Fitting a minibinder to a mixed charged and hydrophobic surface

A surface that mixes hydrophobic side chains with charges and exposed backbone poses an awkward problem: a binder must cover the greasy parts while replacing the hydrogen bonds that polar groups made with water. Here a 64-residue minibinder faced such a site on the target, Enzymatic polyprotein endonuclease reverse. All structures and binding effects below were computed, not observed.

Target sequence: MTAPVLKYPDFNEEFKVNTDASDYAIGAVLSQKPVGNNRPIAYASRVLSRAEQNYKTTEKELLAIVWAVKHFRPYVYGTKFKIISDHKPLIWLFNVNDPGSRLIRWRLKLEEYDYEIIHKAG

Starting binder: QRDMSLKELDAAADEFISAGYRVDTENFSPSDYATAKRFAAKNGMNLDDLFELMDIVIKKLEAQ

Predicted structure:
Amino acid sequence: MTAPVLKYPDFNEEFKVNTDASDYAIGAVLSQKPVGNNRPIAYASRVLSRAEQNYKTTEKELLAIVWAVKHFRPYVYGTKFKIISDHKPLIWLFNVNDPGSRLIRWRLKLEEYDYEIIHKAG
Amino acid sequence: QRDMSLKELDAAADEFISAGYRVDTENFSPSDYATAKRFAAKNGMNLDDLFELMDIVIKKLEAQ
């Protein structure tokens, strides 16, 4: 379910995508500007399929990232943006190069985007 | 190498901690990753489950 656009985006300012995952759903918030001057642009969420509900936590969090970036493509494609997660193992997953990992290979789905993954304590 | 259940991963996390292995909960560390990979290899754990193990370990350490 995608909420209406909350604020008009400023394409001269960097976008942020906050993602989260639960047992049943994934969600994301597209926003701009730092804390204290928050400018939420759009919210999005979807219910996980039965198969996706059986994913382990890191898989669900990675799915949330991949899904959210593709969902917000019209805003973030072609510009540098930040992806913010409270799931610390994703920092390792995105910073190591280990082709034996299926989860690391999911990064190929984001290859066309210019992103930076940032951990923010929850 | 095999997929581990959440119950098996929880037990492996307890073993990881009781054996004195550490991870930096605030920063990425290539040496911590290398240590975790050695643990995974010793236990026949695939790399995808290693990331799940690390989540559990970090949560347990932060709860102390």

The starting binder relied mainly on its third helix, which lay against target T58, P89 and W92 and offered acidic side chains to target K56, K88 and R102.

The first variant was F28L/P30L/A41N/L47P. Binder F28 had touched target W92, N95 and V96, and L47 had touched target D98 and S101; the other two lacked stable contacts. Basically, the set pushed predicted binding sharply downward, leaving no reliable pose. Proline may have distorted the third helix, though its effect was not isolated.

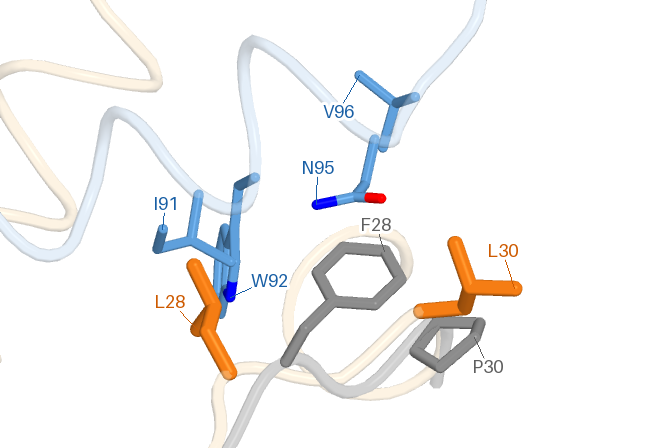
F28L/P30L overlaid on the earlier pose near target W92, N95 and V96, with old side chains gray, new ones orange and target residues blue. Here and below, any dashes link polar atoms that lie close in one sampled model; the discussion ignores those that don't recur across predictions.

M54F replaced a third-helix methionine resting on target W92. For predicted binding, it was very harmful. A rigid ring may not have fitted where the flexible methionine did.

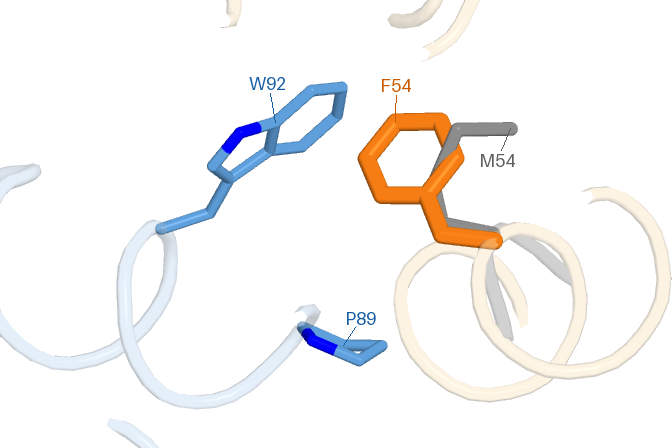
M54F overlaid near target P89 and W92.

L6N/D55Y changed a first-helix leucine lying against target K56 and a third-helix aspartate against target H87 and P89. With this pair, the modelled hold tightened, making it the best design so far. Binder N6 only grazed K56, while Y55 kept the aspartate's partners and added target T57. The ring's broader packing probably outweighed hydrogen bonds lost elsewhere.

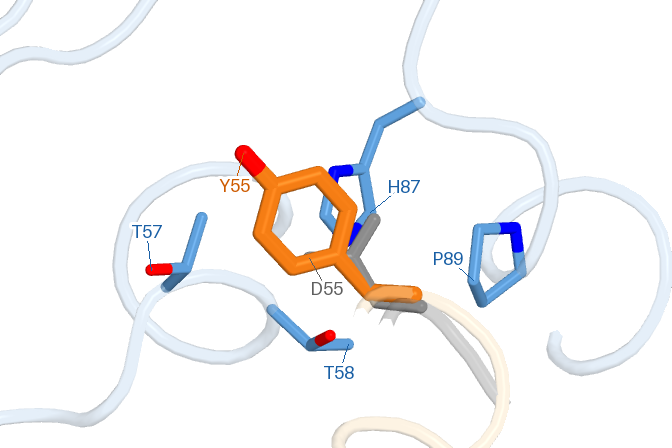
D55Y beside target T57, T58, H87 and P89.

M45I/Y55D altered a loop methionine without a regular partner and removed the new tyrosine from target T57, H87 and P89. Against the best design so far, it was at a large predicted disadvantage. Losing the ring was the likelier cause.

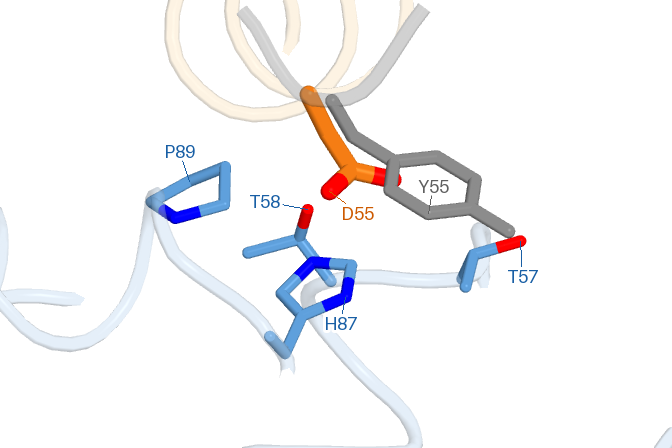
Y55D overlaid near target T57, H87 and P89.

E26D/I58M shortened a loop glutamate that by then had no lasting contact and replaced a third-helix isoleucine touching target K88 and P89. The calculations placed it above the best design so far, and both substitutions were kept. Binder D26 formed a salt bridge with K88, and M58 rested on P89. The pose also shifted, pairing binder D3 with target R102, so the benefit may have been spread across the interface.

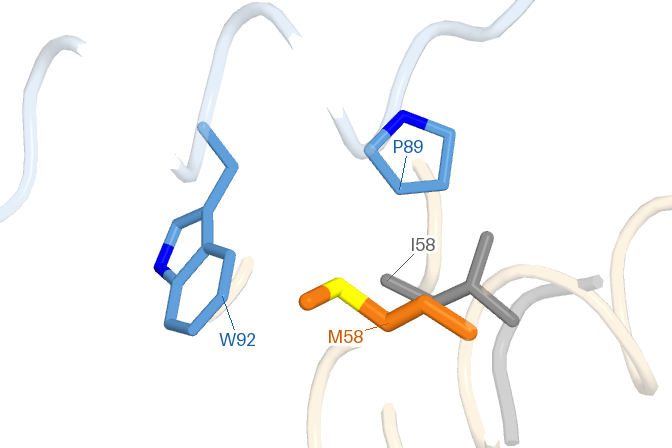
I58M near target P89 and W92, with the old binder overlaid on the new pose.

F51Y/E52M changed neighbors in the third helix. Binder F51 had no persistent contact in this pose, while E52 touched target K56 and hydrogen-bonded to target T58. The pair drove predicted binding steeply downward. Methionine cannot reproduce a carboxylate's hydrogen bonding, a plausible cause.

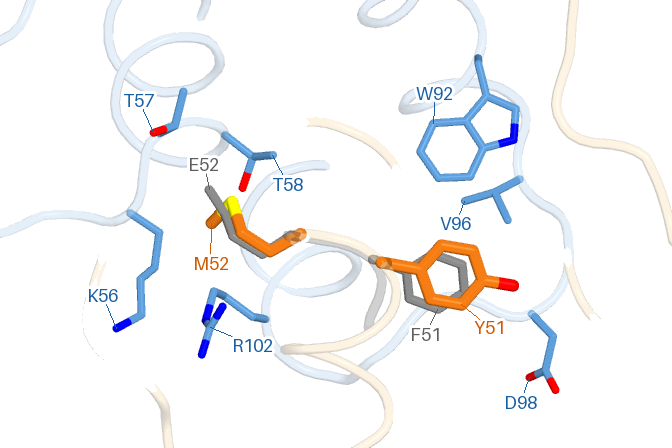
F51Y/E52M overlaid near target K56, T58, W92 and R102.

N6L/D26E/K42E/Y55D combined three reversions with a change at the unengaged K42. Binder N6 had brushed target K56, D26 had paired with target K88, and Y55 had covered target T57, T58 and P89. For modelled binding, the combination was severely harmful, perhaps because it disturbed ring packing and a salt bridge together.

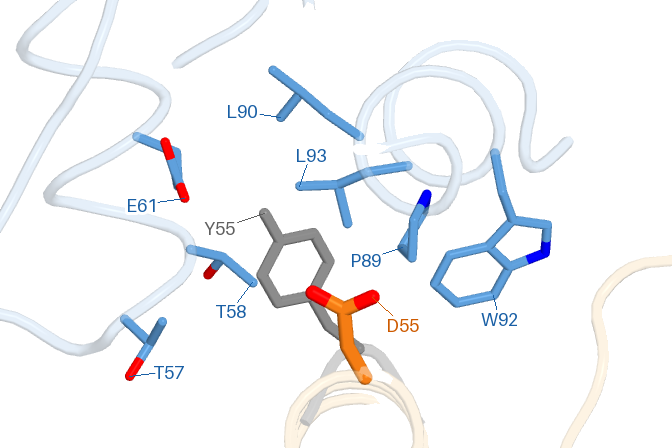
Y55D overlaid near target T57, T58 and P89.

D49E/K59W lengthened an aspartate paired with target R102 and replaced a lysine lying on target P89, both in the third helix. With these, the predicted hold loosened greatly. Tryptophan may have been too bulky, or the longer acid poorly placed.

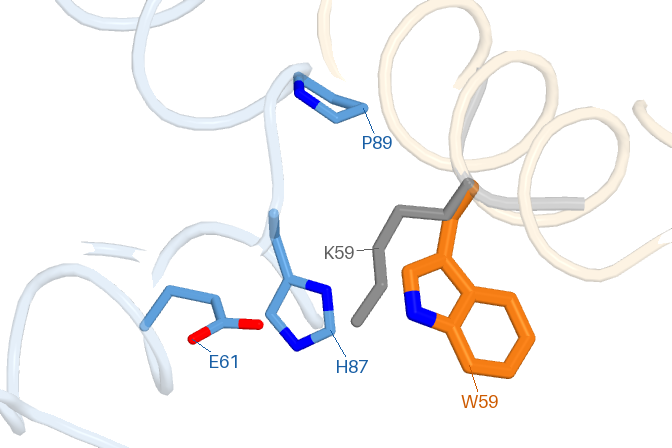
K59W overlaid near target E61, H87 and P89.

In M4E/D48Y, the original loop methionine had made a backbone hydrogen bond to target K56, and the third-helix aspartate had hydrogen-bonded to target S101 and the backbone of S101 and R102. The computed comparison strongly favored the best design so far. A large ring probably could not replace a compact acceptor tucked against backbone.

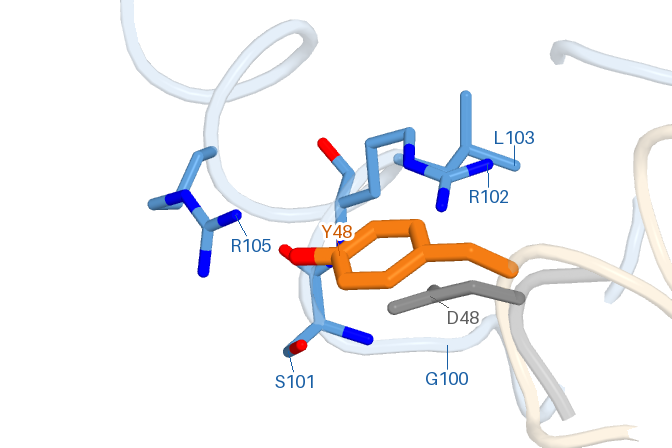
D48Y overlaid near target G100, S101 and R102.

L47K replaced a third-helix leucine touching target P99. Prediction placed it above the best design so far, and it was carried forward. The lysine formed a salt bridge with target D98 and lay against target G100, while binder D48 and E52 gained interactions with target R102. Lysine likely suited this spot because it offers both a hydrocarbon stem and a positive tip.

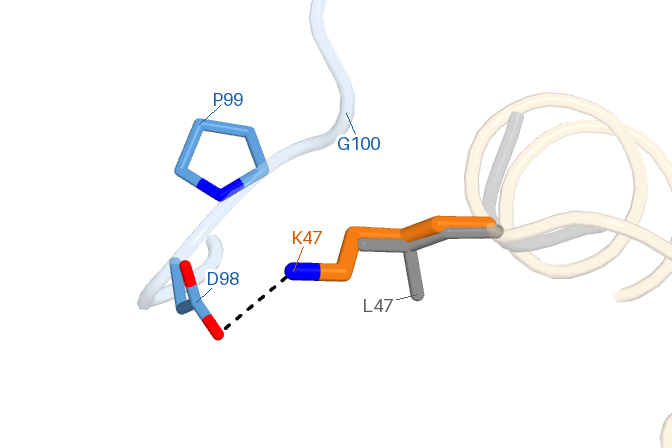
L47K beside target D98, P99 and G100.

N6L/M58I restored two starting residues. By then, binder N6 hydrogen-bonded to the backbone of target N54 and Y55, and binder M58 spanned target P89 and W92. Basically, the reversions sent expected binding far downward. Leucine's side chain cannot make those bonds and branched isoleucine has less reach, so either could have contributed.

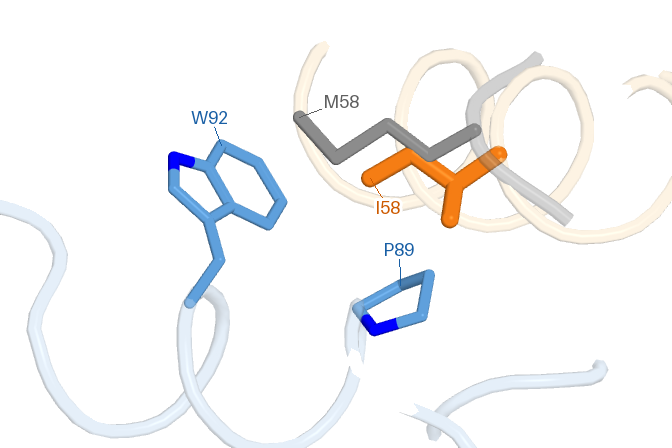
M58I overlaid near target P89 and W92.

P30E/Y55S changed a second-helix proline with no stable partner and the binder's tyrosine, which now touched target T57, T58, P89, L90 and L93 and hydrogen-bonded to target E61. For predicted binding, this was highly damaging. Serine retained a hydroxyl but was presumably too short to fill the space or reach E61.

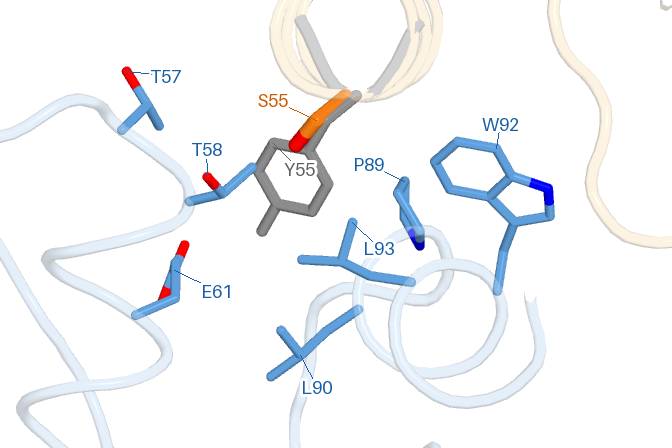
Y55S overlaid near target T58, E61, P89 and L93.

N27G/F28P/A36F/K59R touched several parts of the binder. N27 and A36 had lacked consistent contacts, loop residue F28 had leaned on target W92, and K59 had paired with target E61 while touching target H87 and P89. With these substitutions, the modelled hold tightened, and all four were kept. Binder P28 still met W92, G27 skimmed it, and F36 stayed unengaged. R59 retained the lysine's contacts and added a hydrogen bond to H87, although binder D26 lost its salt bridge. Arginine's ability to serve two polar partners may have helped, but no single substitution could be credited.

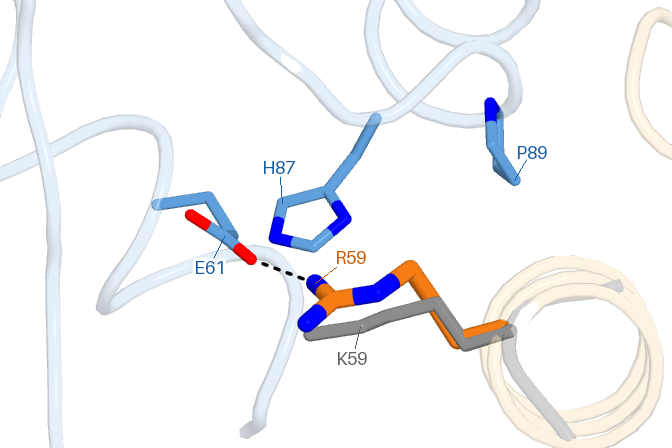
K59R beside target E61, H87 and P89.

K47F/E52N removed the lysine paired with target D98 and the glutamate that engaged target R102 and the backbone of target T57 and T58. Set against the best design so far, it fell far behind in predicted binding. Neither neutral replacement could form a salt bridge, which probably mattered.

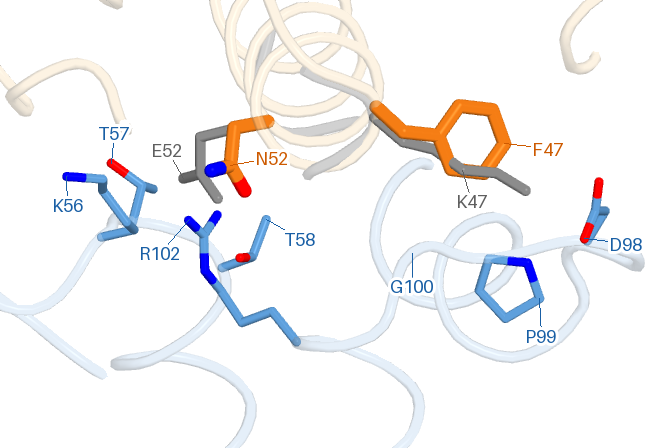
K47F/E52N overlaid near target T57, T58, D98 and R102.

Y55D alone took the binder's ring away from target T57, T58, E61, P89, L90 and L93. The calculations put it far below the best design so far, isolating the tyrosine's importance. Aspartate had been tolerated in the starting design, but here it likely left a gap and brought negative charge near E61.

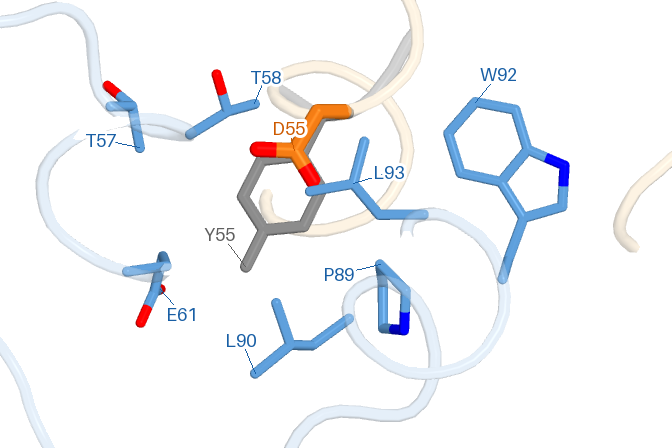
Y55D overlaid near target E61, P89, L90 and L93.

D26W replaced the loop aspartate resting against target K88. It pushed predicted binding sharply downward. With the salt bridge already gone, the contacts did not explain so large a drop.

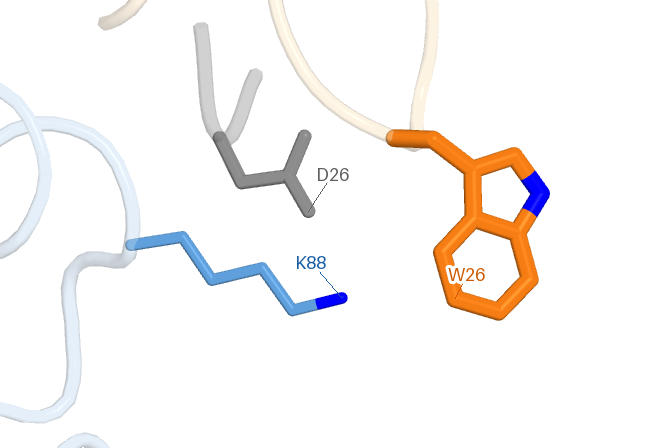
D26W overlaid near target K88.

D48S/E52T exchanged two acids for small alcohols. Binder D48 had gripped the backbone of target S101 and R102, and E52 that of target T57 and T58, besides pairing with R102. For computed binding, the exchange was very harmful. Hydroxyls apparently lacked the reach or charge these positions needed.

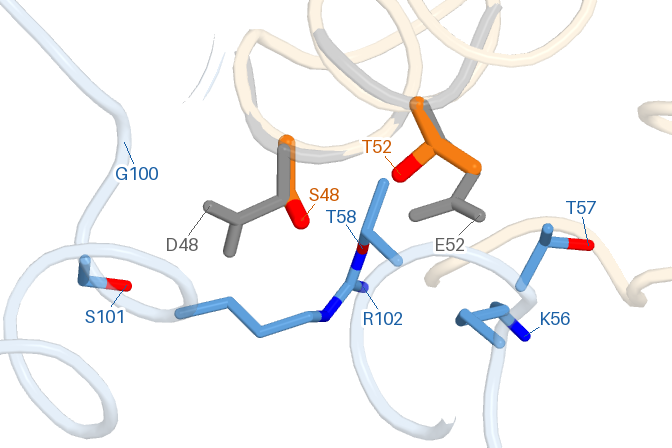
D48S/E52T overlaid near target T57, T58, S101 and R102.

The best design overall carried L6N/E26D/N27G/F28P/A36F/L47K/D55Y/I58M/K59R. It was predicted to bind far better than the start, with a confidently modelled interface.

Final binder: QRDMSNKELDAAADEFISAGYRVDTDGPSPSDYATFKRFAAKNGMNKDDLFELMYIVMRKLEAQ

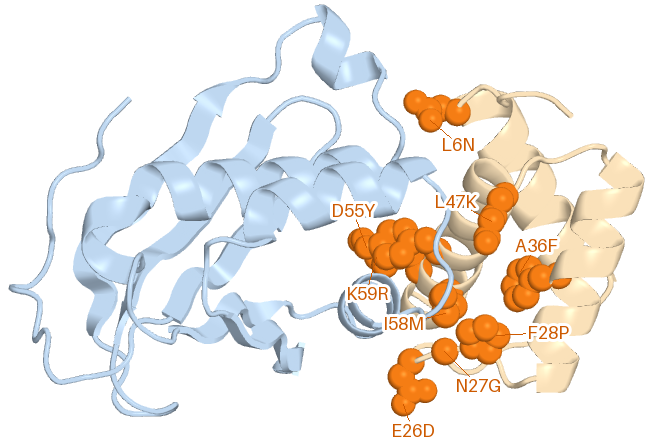
The final complex, with the target pale blue, the binder pale orange and side chains that differ from the start as orange spheres.

The predictions favored a third helix with a hydrophobic center and well-matched polar edges. Tyrosine at binder position 55 covered the patch around target P89, L90 and L93 while bonding to target E61. Binder F51 and the flexible M54 and M58 gathered around target W92. Acids at binder positions 48 and 52 held exposed target backbone, lysine at 47 met target D98, and arginine at 59 linked target E61 and H87. Outside that helix, the favored design had small polar residues at 6 and 26, beside target K56 and K88.

The clearest things to avoid in these predictions were aromatic bulk at binder positions 26 and 54 and loss of the ring at 55. Replacing the acids at 48 or 52, or putting proline at 47, was also disfavored, though only tested alongside other substitutions.